How does a binder grip a surface that mixes oily side chains with charged ones? The site here, on a cytochrome c oxidase assembly protein from a gammaproteobacterium, has helices bearing valine, proline, isoleucine and aromatic rings, next to loops bearing arginine and aspartate. Covering the first group can pay, while burying the second without a polar partner usually costs.

The target sequence: MSYYFWRSSLLLLILSTIACSDTSYQWRLIDITGYRPALSLTMQSTKHPHTVTATDFINKVVVLNFGFTHCRDVCPIGLHQLKQVLAQVKHPDLVVLFVSVDPKRDTLDKLRQYTQAFDDNIIGLTHDMASVRALANRYKASVDVGDSDETGHYDIIHDQTMTVFDREGKARLLIRPDHSTDEIVSDLQRLLQL

The starting binder, a 125-residue nanobody: QVQLVESGGGVVQPGRSLRLSCAASGSISSIFTMGWYRQAPGKQRELVASIEIFVGLANYADSVKGRFTISRDNSKNTMYLQMNSLKPEDTAVYYCYAASVSGYKNARYKIKIYWGQGTQVTVSS

Computed backbone of the complex, before any changes:
């Protein structure tokens, strides 16, 4: 009787510990694993002397962001938040990519100056318009520029989300504009540990 | 609501300088960019300069680069446009603008644009 009882008690303890560990961490950002393709790109870079591809970012956690330097609108908001995230995470394997969707006006030098004003660890990327549109479409980052009004202003219909890739280049998380800095920091730190 | 009050316009001779000011008041905590547009007679309104408030990055129209400087006084919520080496083609009504986050919709920022009443700048020989 004691042998059977003792073995049954051990199995219950193991099951209890397994059940507790399965609920220890919950993603605060949107988990998009399996819903977006792996990181794939070919771009000119503000930080590298050569054309970069996805293989240049293996073993990095990557935040992919789209915008342009003539964005009088929302781009500074997102970059300011990412500056705060970079300052709090403080990890060499966290990389922020800022892809220009306005390659005619955004020269590499201008893009470098723009991104470095926020943080040295934000890498500007650009290419010809066809390559940039293909990358934006791949990650559902459509940017529609409306017609100018009589005052010269126009509305920007701009997807403000950012795709996060793990160290293997798999798309894992989606950052929305209404996510807090603390939520972003927490999940990026978790990805860096995996 | 955001209120924008412009000042500093006037009549000047070519080669002289003017400094425009734009004071922002009201619900200003969500302003992230301020700037200047101008409209000459018979022309469309055009961007002159803008400044984003987080790190102070400025943009300029090609026609004013090297002559105009946009700046911001953080303590007074006031933006300035220093206009040097003025030319007759700089004659226009100058409008201050501010871009503000008014909310979120479908995971996008909702943006509201505020305009000043305009101030006349006349560069006459």
């Amino acid at each position: 009787m004691s042998y059977y009882f003792w073995r049954s008690s051990l199995l219950l303890l193991i099951l209890s510990t397994i059940a507790c560990s399965d609920t220890s961490y919950q993603w605060r950002l949107i988990d998009i694993t399996g819903y977006r393709p792996a990181l794939s790109l070919t771009m000119q870079s503000t930080k590298h002397p050569h054309t970069v591809t996805a293989t240049d970012f293996i073993n990095k956690v990557v935040v992919l962001n789209f915008g342009f330097t003539h964005c009088r609108d929302v781009c500074p908001i997102g970059l300011h938040q990412l500056k705060q995230v970079l300052a709090q995470v403080k990890h060499p394997d966290l990389v922020v990519l800022f892809v220009s969707v306005d390659p005619k006006r955004d020269t590499l030098d201008k893009l470098r100056q723009y991104t470095q004003a926020f943080d040295d660890n934000i890498i500007g990327l650009t290419h010809d318009m066809a390559s940039v549109r293909a990358l934006a479409n791949r990650y559902k980052a459509s940017v529609d520029v409306g017609d100018s009004d009589e005052t010269g202003h126009y509305d920007i219909i701009h997807d403000q989300t950012m795709t996060v890739f793990d160290r293997e280049g798999k798309a894992r998380l989606l950052i929305r504009p209404d996510h807090s800095t603390d939520e972003i920091v927490s999940d990026l730190q978790r990805l860096l540990q995996l | 609501q955001v209120q924008l009050v412009e000042s500093g316009g006037g009549v000047v001779q070519p080669g002289r300088s003017l400094r425009l000011s734009c004071a922002a008041s009201g619900s200003i905590s969500s302003i992230f960019t301020m700037g200047w547009y101008r409209q000459a007679p018979g022309k469309q309104r055009e961007l002159v300069a803008s400044i984003e408030i987080f790190v102070g990055l400025a943009n300029y129209a090609d026609s004013v680069k090297g002559r105009f400087t946009i700046s911001r006084d953080n303590s007074k919520n006031t933006m300035y446009l220093q206009m040097n080496s003025l030319k007759p083609e700089d004659t226009a009504v100058y409008y201050c603008y501010a871009a503000s986050v008014s909310g979120y919709k479908n995971a996008r920022y909702k943006i509201k644009i505020y305009w000043g009443q305009g101030t006349q700048v006349t560069v006459s020989s």

Numbering runs sequentially along each chain, with no antibody scheme. Each step places mutations in the current lead, the best nanobody so far, and is judged against it. However believable they look, all the structures and binding effects here are computed, and none is measured.

Q: Would you keep or drop a variant with F32H, E52V and A107F?

A: Drop it; predicted binding suffers. In the starting nanobody, CDR1's F32 rests against target D73 and I77, CDR2's E52 meets target P76, and CDR3's A107 only grazes the surface near target P177. The variant has no reliable modelled pose, so the cause is unclear.

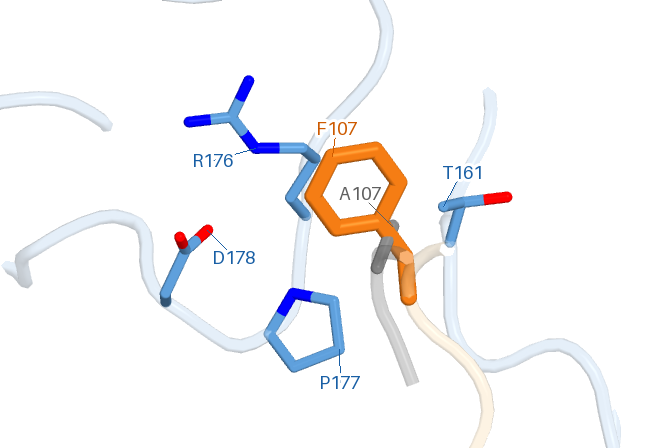
Binder mutation A107F near target T161, R176, P177 and D178, with the old side chain gray, the new one orange and target residues blue. Throughout, dashed lines are the polar contacts of just the one model drawn; the description keeps to bonds found in a majority of the models.

Q: Should I expect F32L and Y109T to boost binding?

A: No, expect a decline. Binder Y109, in CDR3, covers target V74, I77 and P177, and F32 also reaches that I77. Removing both rings may leave this oily patch poorly covered, but the model cannot place the variant with confidence.

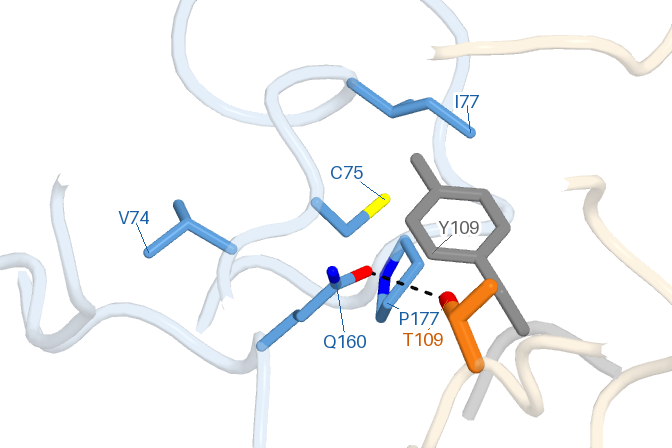
Y109T beside target V74, I77 and P177.

Q: Should I prioritize V55L with N59H when choosing binders to make?

A: No; computed binding falls. In CDR2, V55 sits against target A117 and F118, while N59 hydrogen-bonds to the backbone of target T69. Larger side chains could upset either fit, though the new pose is too uncertain to tell.

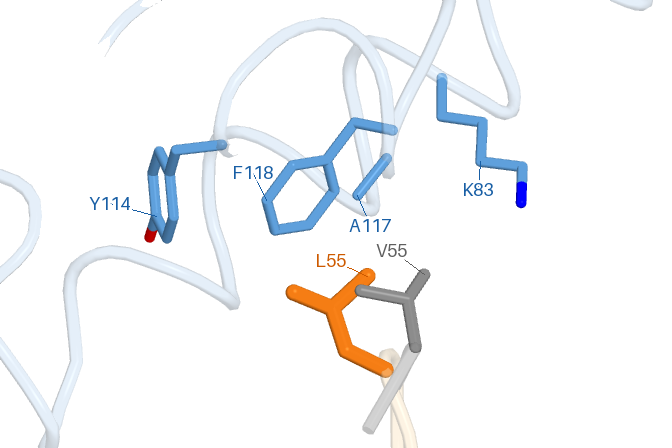
V55L beside target Y114, A117 and F118.

Q: Is the combination of F32L, R108L and I113R an upgrade or a downgrade?

A: A predicted downgrade. Besides changing F32, it alters CDR3's R108, which lies against target Q160, and I113, which has no lasting contact. No dependable complex emerges, so contacts cannot explain the loss.

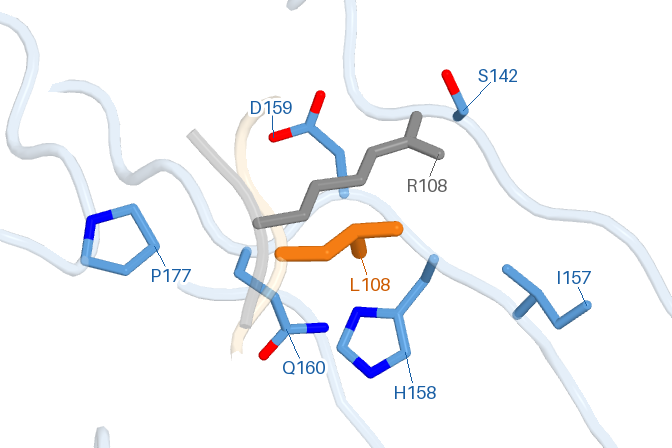
R108L near target D159, Q160 and P177.

Q: Could you say whether T33E plus R108K is favourable for binding?

A: Unfavourable, by prediction. CDR1's T33 touches target R72 and hydrogen-bonds to its backbone. Glutamate looks like a natural partner for that arginine, and lysine preserves the charge at binder position 108, yet the pair yields no trustworthy pose to interpret.

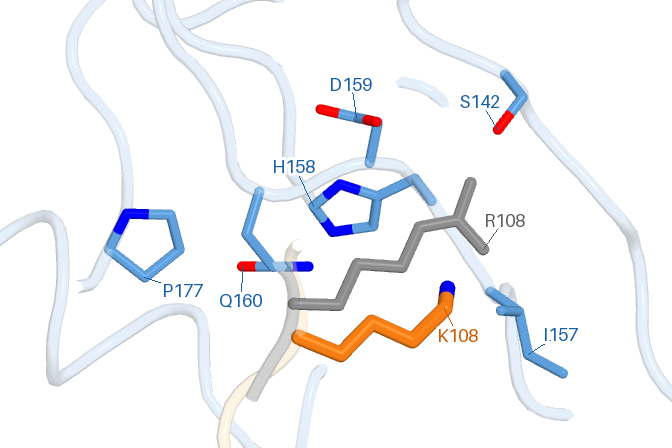
R108K near target D159, Q160 and P177.

Q: Would you keep or drop T33I with I113R?

A: Keep it; predicted binding improves, and this becomes the current lead. Binder I33 gives up threonine's hydrogen bond but still leans on target R72. Binder R113 forms a salt bridge with target D73, where isoleucine offered nothing steady. That charge pairing is a plausible source of the gain, although I113R also appears in the losing fourth step and is never tested alone.

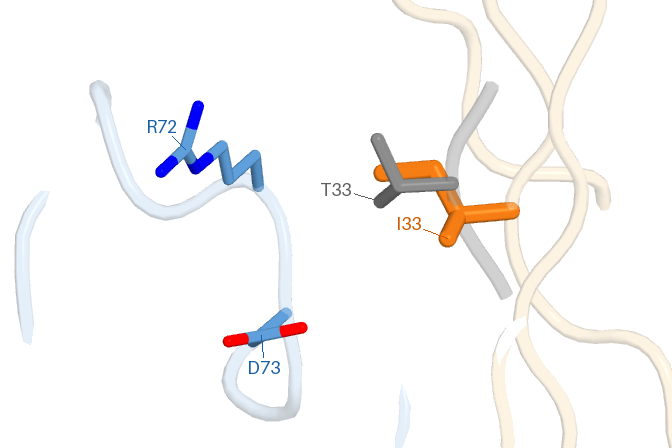
T33I beside target R72 and D73.

Q: Should I expect a boost from E52I, A107R and R108P?

A: Yes, a large one is predicted, and all three enter the current lead. Binder E52 reached only target P76, whereas I52 also meets Y114 and F118, a hydrophobic cluster that should suit isoleucine better than a carboxylate. Binder P108 settles against target D178, replacing arginine's contact with Q160, and R107 just brushes target S180.

The pose shifts too. Binder Y37 and Y97 now lie against target R72, with Y97 hydrogen-bonding to it, while binder I33, F54 and L57 lose touch with target R72, P76 and F118, respectively. The credit belongs to the mutations as a group.

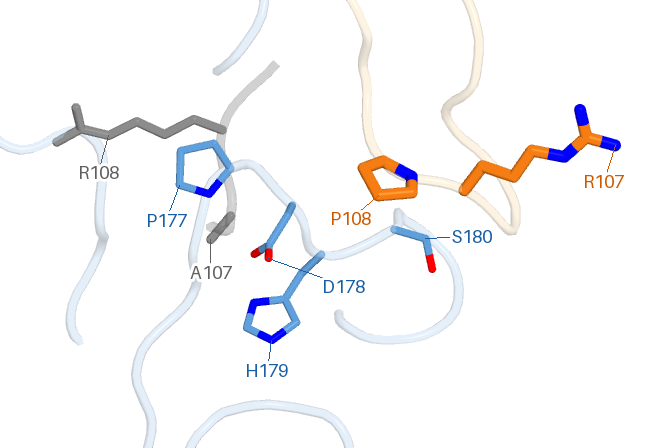
R108P and A107R near target P177, D178, H179 and S180, with the old binder laid onto the new pose.

Q: Does F54L with P108Y deserve priority?

A: No; modelled binding falls sharply. In CDR2, L54 keeps phenylalanine's contact with target H80. Binder Y108 leaves target D178 for D159 and Q160 and hydrogen-bonds to S142. But the pose moves, breaking the hydrogen bonds from binder N59 to target T69 and from binder Y97 to target R72. The new contacts apparently fail to repay those losses.

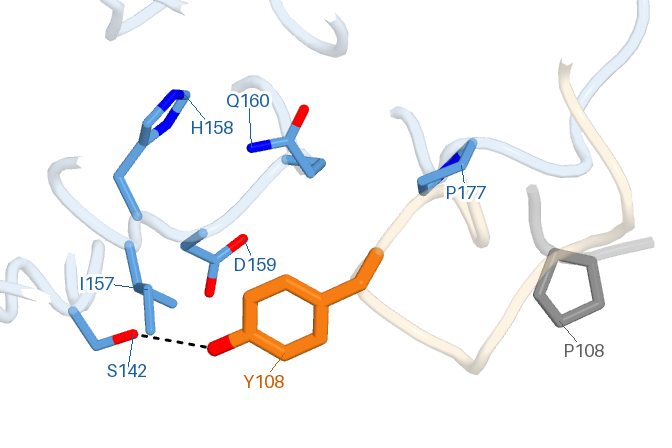
P108Y near target S142, D159 and Q160, with the old binder laid onto the new pose.

Q: Upgrade or downgrade: Y97W together with Y104N?

A: A major downgrade in the prediction. Binder Y97, at the base of CDR3, hydrogen-bonds to target R72 and D73, while Y104 has no persistent contact. Tryptophan adds bulk and lacks the hydroxyl, making it the likelier suspect, but there is no credible pose to check.

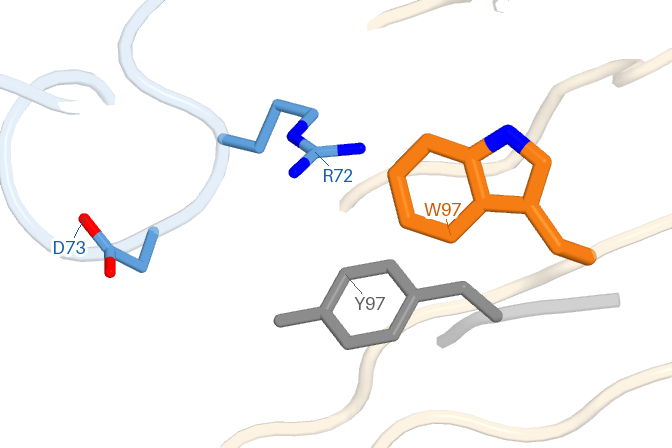
Y97W beside target R72 and D73.

Q: Is K105Y with R107S a favourable change?

A: Yes, it is predicted to be favourable, and it becomes the current lead. CDR3's K105 held target S180 and D182 through its backbone. Y105 makes backbone-to-backbone hydrogen bonds with target T181 and D182, and also nestles against those residues and Q88. Binder position 107 skims target S180 either way, so the ring's broader contact is the more likely explanation.

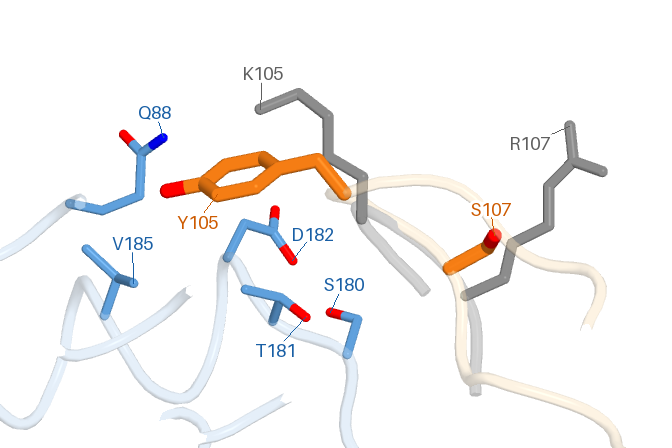
K105Y and R107S near target Q88, S180, T181 and D182.

Q: Would you keep or drop S107R with I111V?

A: Drop it; computed binding weakens. Binder position 107 stays marginal. CDR3's I111 spans target V74 and I77, but the shorter valine reaches only I77. Binder F54 and V101 also lose target I77, and binder I52 loses target Y114, suggesting a looser hydrophobic fit overall.

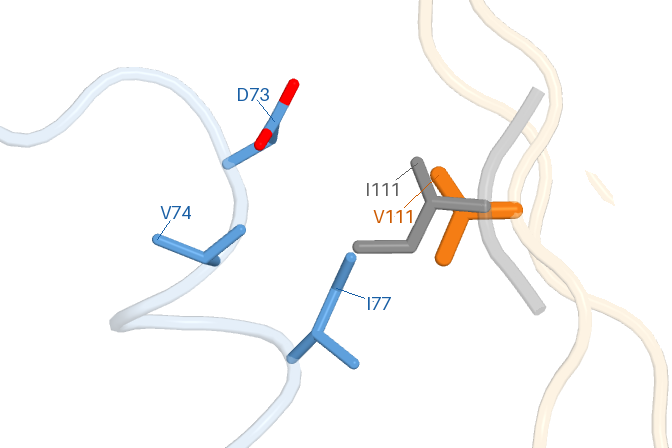
I111V beside target D73, V74 and I77.

Q: Should I expect N106G and S107R to boost binding?

A: No, expect a steep decline. Both binder positions only graze the target, around S180 and D182, before and after. Yet neighbouring Y105 loses its backbone hydrogen bonds to target T181 and D182. Glycine may make this stretch of CDR3 too flexible to hold that alignment.

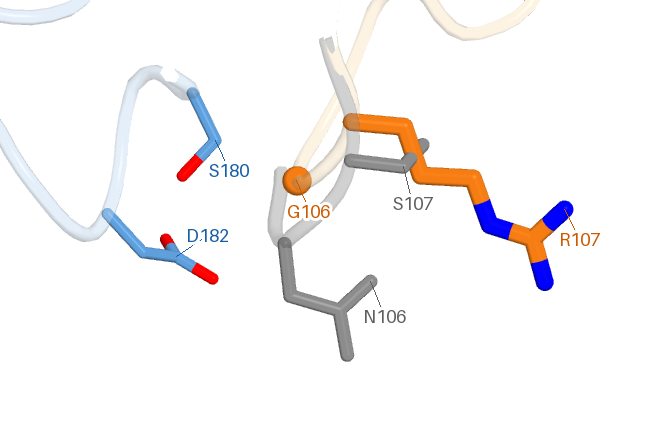
N106G and S107R near target S180 and D182.

Q: Should I prioritize Y105G with I111V?

A: No; predicted binding drops. Binder G105 retains the backbone bonds to target T181 and D182 but sheds the ring's contacts, including target Q88. Binder V111 again misses target V74. A new hydrogen bond from binder Y104 to target H80 seems insufficient to offset the thinner packing, which also affects CDR2.

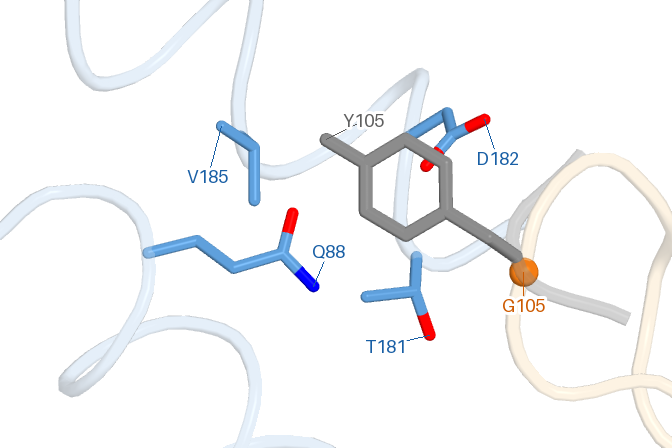
Y105G near target Q88, T181 and D182.

Q: Is A99L with S107R an upgrade or a downgrade?

A: A large predicted downgrade. CDR3's A99 hardly reaches target D73, while leucine presses against D73 and I77. Binder F32 swaps target D73 for P76 and H80, and binder I52 and F54 lose target Y114 and I77, respectively. With position 107 still peripheral, this looks like leucine crowding its neighbours out of place.

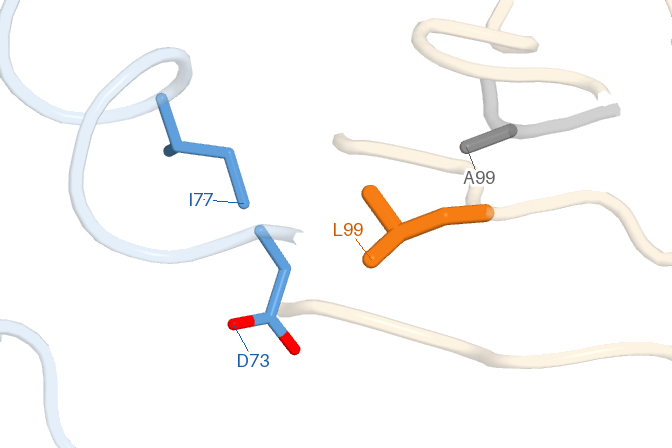
A99L beside target D73 and I77.

Q: Are F32L, A99L and S107R favourable in combination?

A: No, the prediction is strongly unfavourable. Binder L32 moves off target D73 to lie along P76, I77 and H80, while L99 again meets target D73 and I77. The same CDR2 contacts vanish, as does binder Y97's hydrogen bond to target R72. A smaller residue at 32 does not rescue the variant.

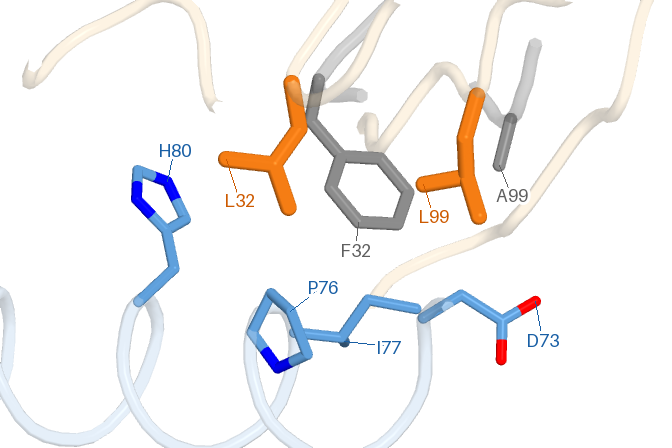
F32L and A99L near target D73, P76, I77 and H80.

Q: Would you keep or drop A58Q with P108N?

A: Drop it; modelled binding suffers badly. CDR2 position 58 has no steady contact in either form. Binder N108 loses proline's hold on target D178, and binder Y105 slips from target Q88 and T181, despite a new salt bridge between binder D62 and target K110. Proline's rigidity may help present the CDR3 loop, which would also fit the result with P108Y.

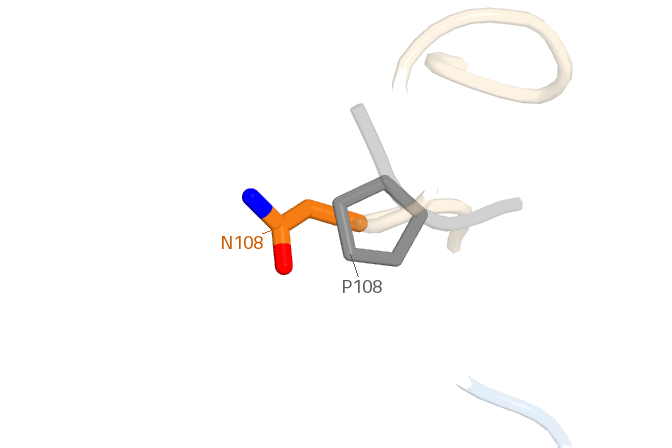
P108N, with the old binder laid onto the new pose and no target residue close enough to draw.

Q: Should I expect a boost from F32L with S107R?

A: No, expect about the same binding, so the current lead stands. Binder L32 trades target D73 and I77 for H80, while neighbouring I33 picks up target D73, P76 and I77, perhaps compensating. Binder R107 remains at the fringe. This variant differs from the fifteenth step only in lacking A99L, which ties that large predicted loss to leucine at 99.

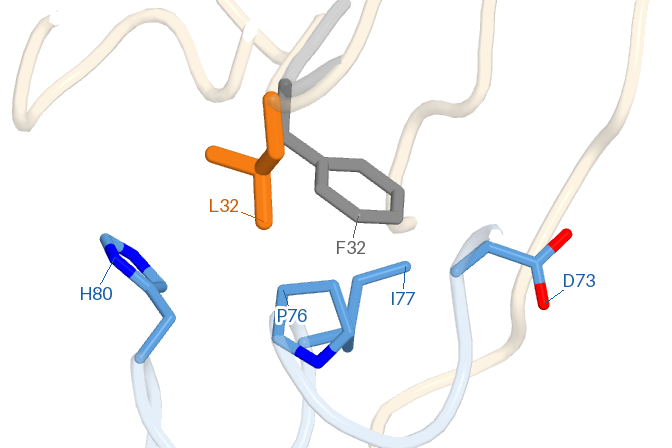
F32L near target D73, P76, I77 and H80.

Q: Should L57Y with S107N be a priority?

A: No; predicted binding falls a long way. CDR2's Y57 touches the same target residues as leucine, Q113, Y114 and A117, and binder N107 merely grazes target D178 instead of S180. Elsewhere, binder Y37, I52 and F54 lose target R72, Y114 and I77, respectively. The bulkier ring may disturb how the nanobody sits, though the local contacts do not show why.

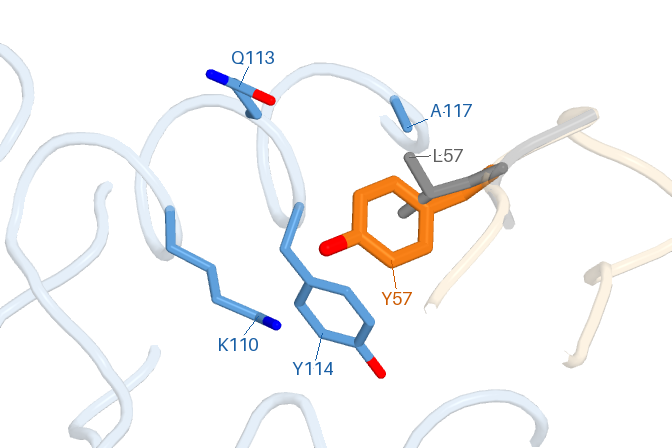
L57Y near target K110, Q113, Y114 and A117.

The best design overall comes from the tenth step and carries T33I, E52I, K105Y, A107S, R108P and I113R. It is predicted to bind far better than the start, with a confidently modelled interface.

Its sequence: QVQLVESGGGVVQPGRSLRLSCAASGSISSIFIMGWYRQAPGKQRELVASIIIFVGLANYADSVKGRFTISRDNSKNTMYLQMNSLKPEDTAVYYCYAASVSGYYNSPYKIKRYWGQGTQVTVSS

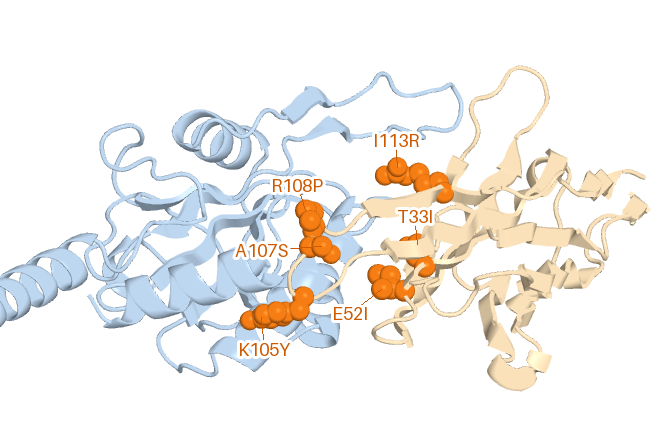
The whole final complex, with the target pale blue, the binder pale orange and side chains that differ from the start as orange spheres.

So what does this target want? The predictions favour hydrophobic side chains over its helices: binder I52 against target P76, Y114 and F118, with V55 and L57 beside target A117, and binder F32, F54, V101, Y109 and I111 around target I77. Its polar groups appear to need matched partners, with binder Y97 hydrogen-bonding to target R72 and D73, binder R113 pairing with that D73, and binder N59 bonding to target T69 and K110. Toward target D178 to D182, the models favour a well-shaped CDR3, with proline at 108 and a tyrosine at 105 that offers both ring and backbone.

Binder positions 32 and 107 seem to allow some latitude. The clearest thing to avoid is leucine's bulk at 99. On less direct evidence, the predictions also discourage enlarging 57 or 97, trimming 105 or 111, putting glycine at 106, and replacing the proline at 108.